# An antibody Fv against a bacterial helix-turn-helix regulator

## The starting interface

The starting design was an antibody Fv, with heavy and light variable domains, set against a bacterial helix-turn-helix transcriptional regulator. All structures and outcomes here were computed, not measured at the bench.

Target sequence: MSVIGRFQNTENKVVWLPHEVVKATLLGDVSLIRTWREYFGLTQQALAQRAGMSQPALARLEKGETKPRTATLKKLAAAMGISVAQLTG

Starting design: VH: QVQLQQSDAELVKPGASVKISCKASGYPFDFMVLHWVKQKPEQGLEWIGYINTEDDETKYNEKFKGKATLTADKSSSTAYMQLNSLTSEDSAVYFCKMELFHYWGQGTTLTVSS VL: DIVMTQSQKFMSTSLGNRVSVTCKASQNISSALAWFQQKPGQSPKTLIYSASRRYSGVPDRFTGSGSGTDFTLTINNVQSEDLAEYFCQQQLTLALTFGGGTKLEIK

The predicted pose of the binder on its target:
Amino acid sequence: MSVIGRFQNTENKVVWLPHEVVKATLLGDVSLIRTWREYFGLTQQALAQRAGMSQPALARLEKGETKPRTATLKKLAAAMGISVAQLTG
Amino acid sequence: QVQLQQSDAELVKPGASVKISCKASGYPFDFMVLHWVKQKPEQGLEWIGYINTEDDETKYNEKFKGKATLTADKSSSTAYMQLNSLTSEDSAVYFCKMELFHYWGQGTTLTVSS
Amino acid sequence: DIVMTQSQKFMSTSLGNRVSVTCKASQNISSALAWFQQKPGQSPKTLIYSASRRYSGVPDRFTGSGSGTDFTLTINNVQSEDLAEYFCQQQLTLALTFGGGTKLEIK
Repeated sequence: MSVIGRFQNTENKVVWLPHEVVKATLLGDVSLIRTWREYFGLTQQALAQRAGMSQPALARLEKGETKPRTATLKKLAAAMGISVAQLTG
Repeated sequence: QVQLQQSDAELVKPGASVKISCKASGYPFDFMVLHWVKQKPEQGLEWIGYINTEDDETKYNEKFKGKATLTADKSSSTAYMQLNSLTSEDSAVYFCKMELFHYWGQGTTLTVSS
Repeated sequence: DIVMTQSQKFMSTSLGNRVSVTCKASQNISSALAWFQQKPGQSPKTLIYSASRRYSGVPDRFTGSGSGTDFTLTINNVQSEDLAEYFCQQQLTLALTFGGGTKLEIK
């Protein structure tokens, strides 16, 4: 099934992304964090709670108002069951 | 293609332990959240717990704490569930299930019989 | 725990009909809901994820709808191969919970 594609992220790492995640990112000016969250059907509140962070902090990350630290990316990736490499882009 | 291949059916005696395996292929095993699910005949699905293969973090349904132990071996791309102190109530089909993409293993039938 | 309820355990229909399987969550789960089909002796097969998104290879006659607490899987033009049990599952939390299932019988 071609639902999953291999892509090169901004750190030149090959990652596996659902076609729907790639498509949403390419068609809109939205963060990869938001795209993944919406792919899983999660609210900002639900993802923030899973990741052990505040909802306002997540909202700022999704809007691009702050740059996520490596520790924050690890928490978000774990909360969604994906790798950090799949969030960097 | 992502696949989750589980070990063969087991027939065991009460009081024994069993270790069921789930071998992953077609997706990197280093960052997988794998769930384990129990299904008794004519009954619904019951979540046992998950393991995150990146850091071996586990979370268990309270009902299965002490019954189930989840581990993973990155070198073989295989996750394991050990079930202890088996009784007839543990007779069921057990599935591994990937969080991402919702792939299911084929299931492993466990029969606990004297 | 998020309790998922499928109020109908059994449903019976005829070939070509439209049937709706319902699922209710004990709290708002937004769109974090999946539907699975399970035939006897088989593992579950994913039909719908994120409440309304069809999994690849699933026929167009399967549609998911709803948000919040009330969700519906609709099967249009029911075929003989649709004889199965249908489960909903919430994915709002990583502590998964499942509906009790609805067995679809075709008369």

Numbering runs sequentially along each chain, not by an antibody scheme. Binder residues are marked heavy or light.

In CDR-H3, heavy L100 lay against target W36, F40 and I82, and heavy F101 against target I4 and P18. CDR-H1 spread across target W16, G81, S83 and Q86. The light chain reached target M1, E20, Y39, G41 and A46, and its CDR-L3 backbone hydrogen-bonded to target R50. Each mutant was built on, and compared with, the baseline, meaning the best design so far.

## CDR-H1 and the surrounding loops

The first mutant combined heavy Y27->L and light L94->I. The tyrosine had rested on target W16 and hydrogen-bonded to Q86, and the leucine had lain against target R50. The takeaway for this pair was that predicted binding deteriorated. The mutant could not be placed reliably. Leucine cannot supply tyrosine's side-chain hydrogen bond, which may have mattered, but the changes were not tested separately.

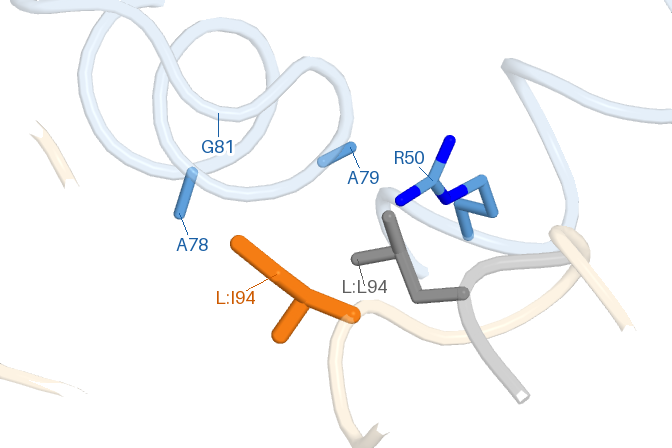
Light L94->I near target R50, A78, A79 and G81, with the old side chain gray, the new one orange and target residues blue. In every panel, a dashed line is a polar contact in that particular model; the discussion ignores those that don't recur across predictions.

Next came heavy L100->F with light S31->L. Heavy L100 had sat among target W36, F40 and I82, while light S31 only grazed target G41. For this variant, the modelled strength of binding shrank, and its position on the target was uncertain. Both replacements were bulkier, so crowding at either site was plausible.

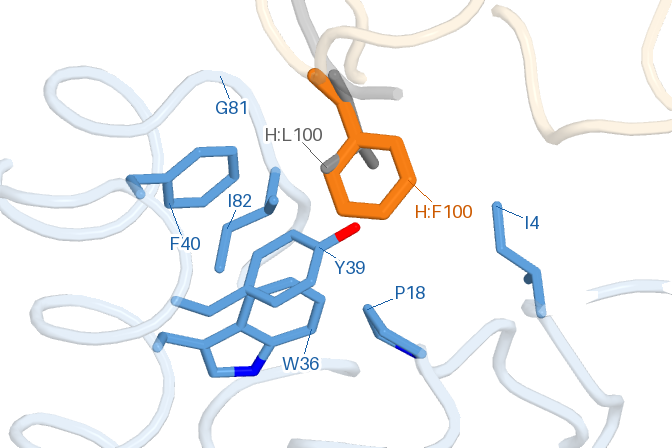
Heavy L100->F with target W36, Y39, F40 and I82.

Heavy P28->Y and heavy V33->I changed residues that had touched target W16 and G81, respectively. Looking at these together, the predicted verdict was strongly unfavorable. No dependable binding mode emerged. Losing proline may have loosened the loop, or isoleucine may have been too large beside the target's backbone.

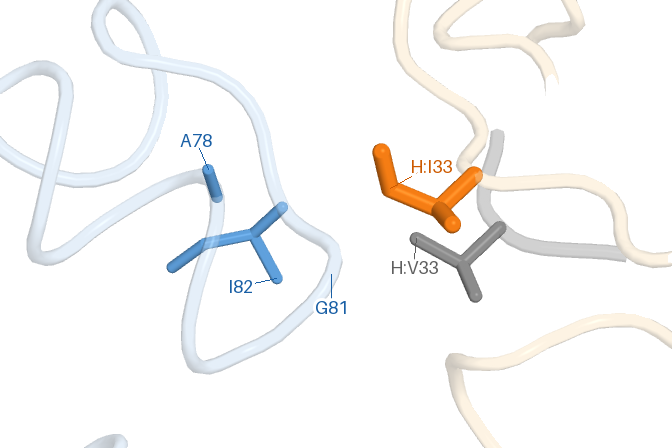
Heavy V33->I with target A78, G81 and I82.

## CDR-H3

Heavy E99->D shortened an acidic side chain that had only brushed target R50 and M80. The takeaway was that predicted binding improved, and this mutant became the baseline. The aspartate formed a salt bridge with target R50, and the Fv shifted. Heavy L100 left target W36 and I82 for L42 and R50, while heavy Y27 moved from target W16 to I4. The charge was unchanged, so the shorter side chain probably positioned it better against the arginine.

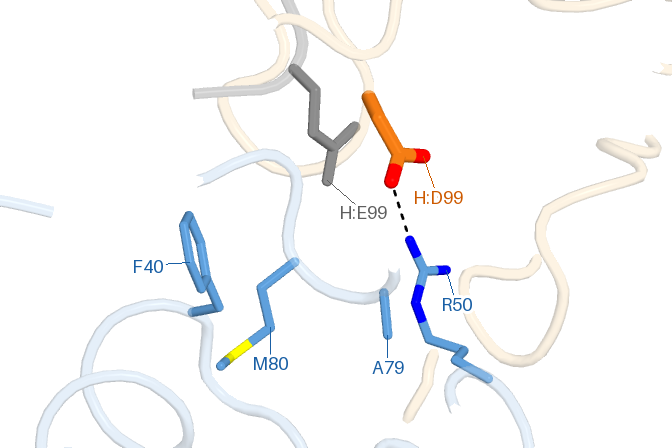
Heavy E99->D with target F40, R50, A79 and M80.

Heavy L100->R replaced the leucine now nestled against target F40, L42, R50 and M80. For this variant, the expected strength of binding fell sharply, and no trustworthy placement was found. Arginine would bring a long, positive side chain into a largely nonpolar patch beside target R50, a likely mismatch in both shape and charge.

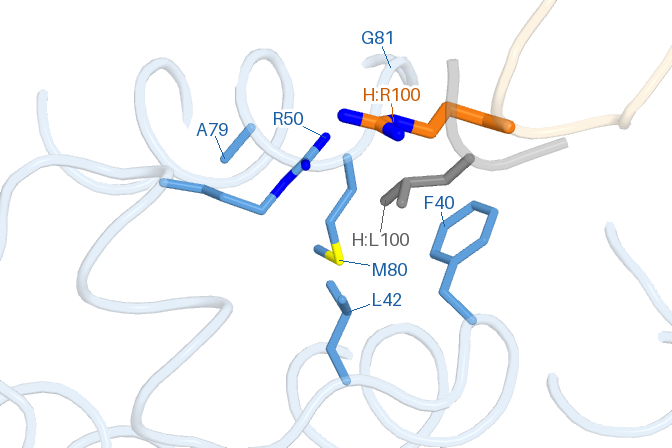
Heavy L100->R, laid onto the baseline pose, with target F40, L42, R50 and M80.

Heavy F101->L removed a ring that had contacted target I4, F40 and I82. Here the computed binding verdict was unfavorable. The leucine touched target Y39 and F40 but neither isoleucine, and heavy Y27 lost its hydrogen bond to target Q86. Spanning this hydrophobic surface seemed to take the broader aromatic side chain.

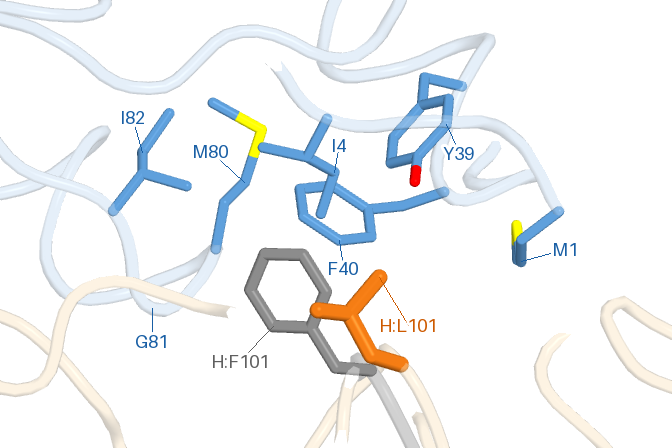
Heavy F101->L with target I4, Y39, F40 and I82.

## Around target M1, G81 and S83

Light S56->G altered a CDR-L2 serine that made only glancing contact with target M1. The takeaway was a steep deterioration in predicted binding. The complex could not be modelled with confidence. So faint a contact did not explain the result, though glycine may have made the loop too flexible.

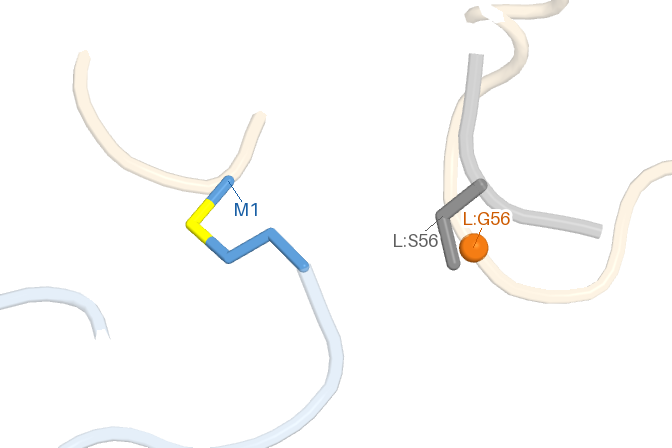
Light S56->G with target M1.

Heavy F31->L changed a CDR-H1 residue lying over target I82 and S83. The modelled strength of binding shrank. The leucine kept target S83 but lost I82, suggesting that the ring's extra reach had provided useful nonpolar contact.

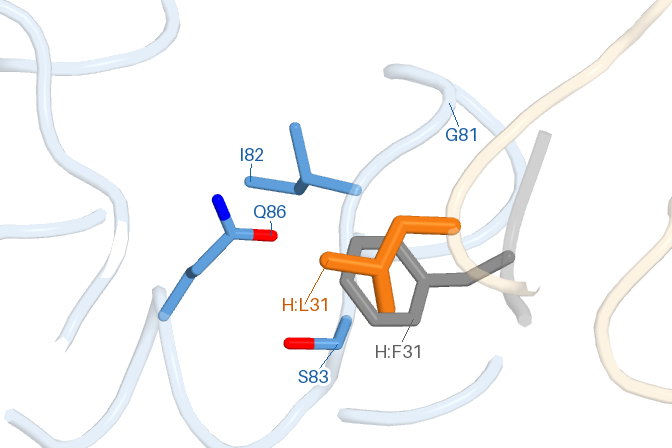
Heavy F31->L with target G81, I82, S83 and Q86.

Light Y49->I replaced a framework tyrosine that had leaned on target M1 and F40 and hydrogen-bonded to the M1 backbone. For predicted binding the verdict was neutral, and the baseline was kept. The isoleucine merely skimmed target F40 and G41. Light S30 lost a hydrogen bond to target Q45, while light R53 gained one to the target Y39 backbone. Either the tyrosine contributed little or the new bond compensated.

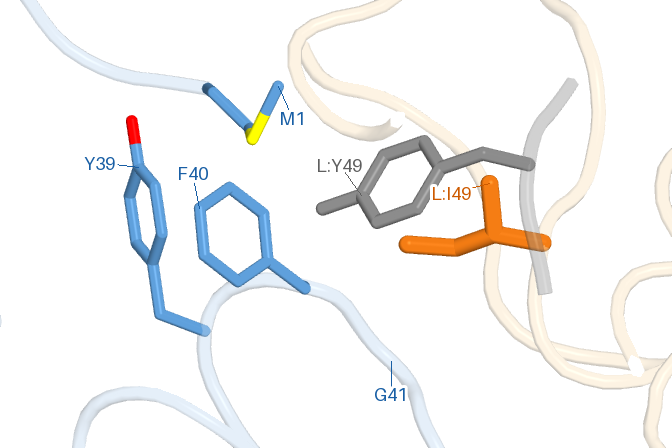
Light Y49->I with target M1, Y39, F40 and G41.

Heavy V33->T was paired with heavy D99->V. The valine had rested on target G81, and the aspartate had made the salt bridge to target R50. The takeaway was that computed binding deteriorated badly, leaving no credible pose. Removing the acid was the likeliest cause, although a more polar residue at heavy 33 could also have contributed.

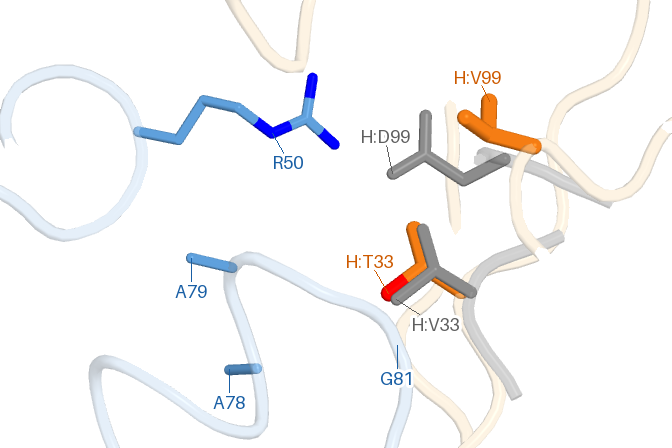
Heavy D99->V and V33->T, laid onto the baseline pose, with target R50, A78, A79 and G81.

## The target surface from T43 to R50

Light S30->D and light L92->M were made together. The serine had hydrogen-bonded to target Q45, and the leucine had touched target A46 and Q49. For this variant, the predicted strength of binding grew, and both changes entered the baseline. The aspartate lay against target T43 and hydrogen-bonded to it, while the methionine covered target Q45 as well as A46 and Q49. A carboxylate is a good partner for a threonine hydroxyl, and flexible methionine can follow a helix surface. Either could have produced the gain.

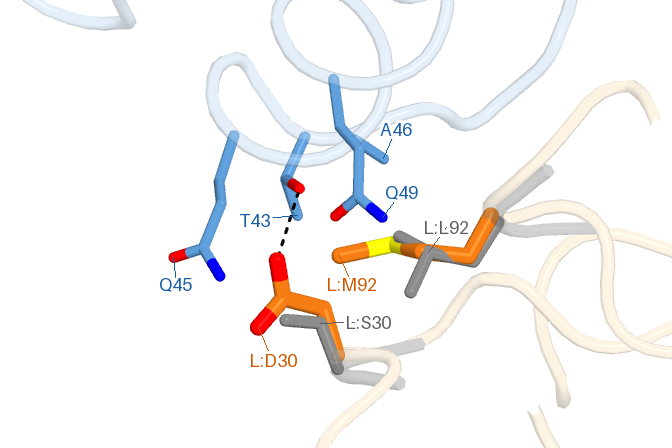
Light L92->M and S30->D with target T43, Q45, A46 and Q49.

Heavy L100->I came with light R53->L. The leucine had contacted target F40, L42, R50 and M80, and the arginine had hydrogen-bonded to the target E38 backbone. Looking at this pair, the modelled verdict was strongly unfavorable. The Fv shifted, heavy I100 lost target R50, and light L53 made no lasting contact. Isoleucine's branching near the backbone may have fitted poorly, but the lost hydrogen bond was an equally possible cause.

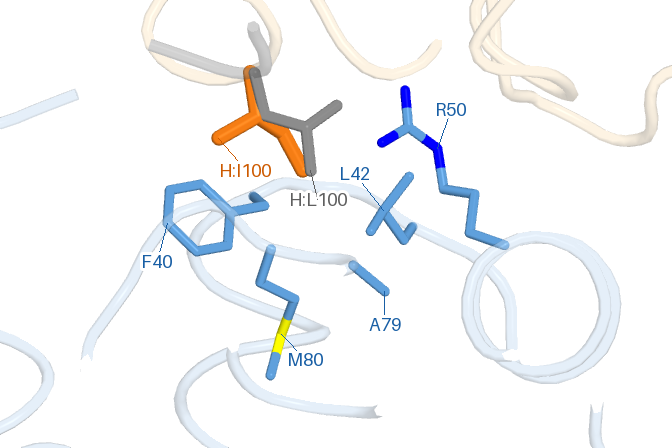
Heavy L100->I with target F40, L42, R50 and M80.

Heavy F29->L and heavy D99->P changed, respectively, a residue with no stable target contact and the salt-bridge partner of target R50. The takeaway was a large drop in expected binding. Heavy L29 also stayed off the target, and the proline settled on target G81 in a shifted pose. Heavy Y27 gained target W16, and heavy E54 reached target S83 and the V84 backbone. These additions apparently could not offset the missing salt bridge, though either change might also have distorted its loop.

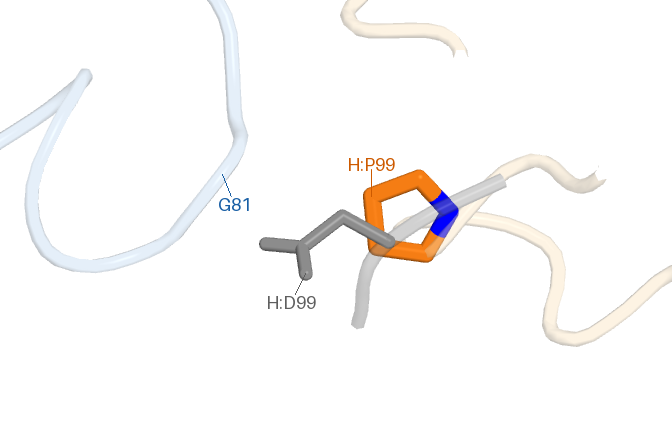
Heavy D99->P beside target G81, with the old binder laid onto the new pose.

Light T93->D changed a residue whose backbone had hydrogen-bonded to target R50. The predicted strength of binding persisted at about the same level, so the threonine stayed. The aspartate made only marginal contact with R50 and no salt bridge. An acid near this arginine was evidently not enough without the geometry to pair with it.

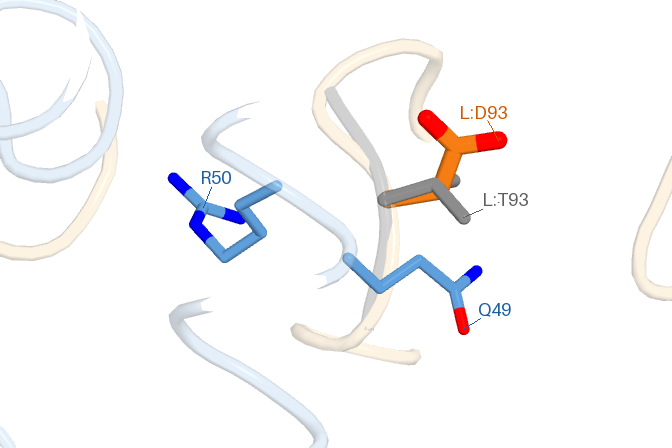
Light T93->D with target Q49 and R50.

Heavy F31->N and heavy L100->Y replaced residues that had covered target I82 and S83, and target F40, L42, R50 and M80, respectively. The computed binding verdict was heavily unfavorable, with no reliable placement of the Fv. Tyrosine may have overfilled the leucine's site, while asparagine gave up the ring at heavy 31, and the two effects could not be separated.

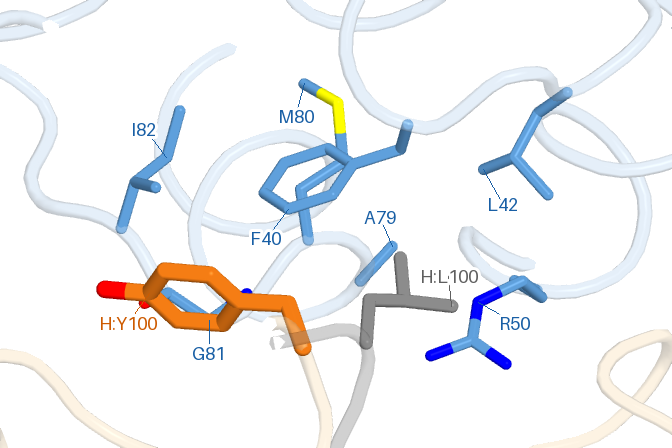
Heavy L100->Y, laid onto the baseline pose, with target F40, L42, R50 and M80.

## The target's C-terminal stretch and R50

Heavy M32->N was combined with light Q91->L. The methionine had made no consistent target contact, and the glutamine had hydrogen-bonded to target R50 through its backbone. The takeaway was that predicted binding improved, and both changes were carried forward. Heavy N32 lay against target I82 and S83, and light L91 kept the backbone bond. Heavy V33 gained target A78, heavy E54 gained target S83, and heavy F101 gained target W36. The Fv seemed to seat more snugly, though neither change could be credited alone.

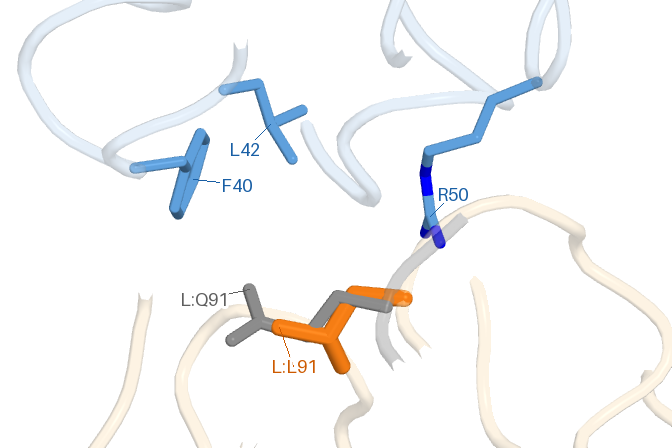
Light Q91->L with target F40, L42 and R50.

Heavy P28->L was made with heavy E54->D. The proline had touched target W16, while the glutamate had rested on target S83 and hydrogen-bonded to the V84 backbone. For this variant, the modelled strength of binding held about level, and the baseline stood. Neither new residue kept hold of the target, the aspartate probably being too short. However, heavy Y27 picked up target W16, and heavy F31 picked up target I4 and Q86, which may have balanced the losses.

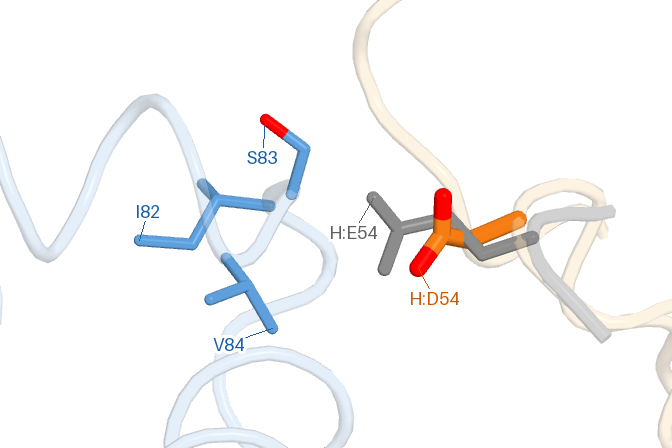
Heavy E54->D with target I82, S83 and V84.

## What this target wants

The best design carried heavy M32->N and E99->D with light S30->D, Q91->L and L92->M. Its interface was modelled confidently, and it was predicted to bind far better than the start.

Final design: VH: QVQLQQSDAELVKPGASVKISCKASGYPFDFNVLHWVKQKPEQGLEWIGYINTEDDETKYNEKFKGKATLTADKSSSTAYMQLNSLTSEDSAVYFCKMDLFHYWGQGTTLTVSS VL: DIVMTQSQKFMSTSLGNRVSVTCKASQNIDSALAWFQQKPGQSPKTLIYSASRRYSGVPDRFTGSGSGTDFTLTINNVQSEDLAEYFCQQLMTLALTFGGGTKLEIK

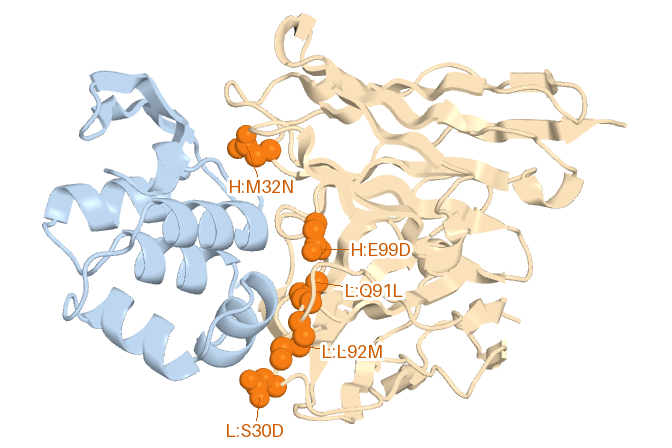
The whole final complex, with the target pale blue, the binder pale orange and side chains that differ from the start as orange spheres.

The predictions favored an interface centered on target R50 and the hydrophobic surface beside it. R50 was best served by a short acid at heavy 99, alongside backbone hydrogen bonds from light 91 and 93. Leucine at heavy 100 suited target F40, L42 and M80, and phenylalanine at heavy 101 suited target W36, F40 and I82.

Around that core, the predictions favored two pairs whose members were never separated. One was an acid at light 30 facing target T43, with flexible methionine at light 92 on target A46 and Q49. The other was compact asparagine at heavy 32 against target I82 and S83, with leucine at light 91. Light 49, light 93, and heavy 28 and 54 together tolerated the changes tried, without predicted gain.

The predictions argued against arginine at heavy 100, glycine at light 56, and trading the rings at heavy 31 or 101 for leucine. They also disfavored every mutant that removed the acid at heavy 99, altered heavy V33, or put an aromatic residue or isoleucine at heavy 100, although each of those included another change.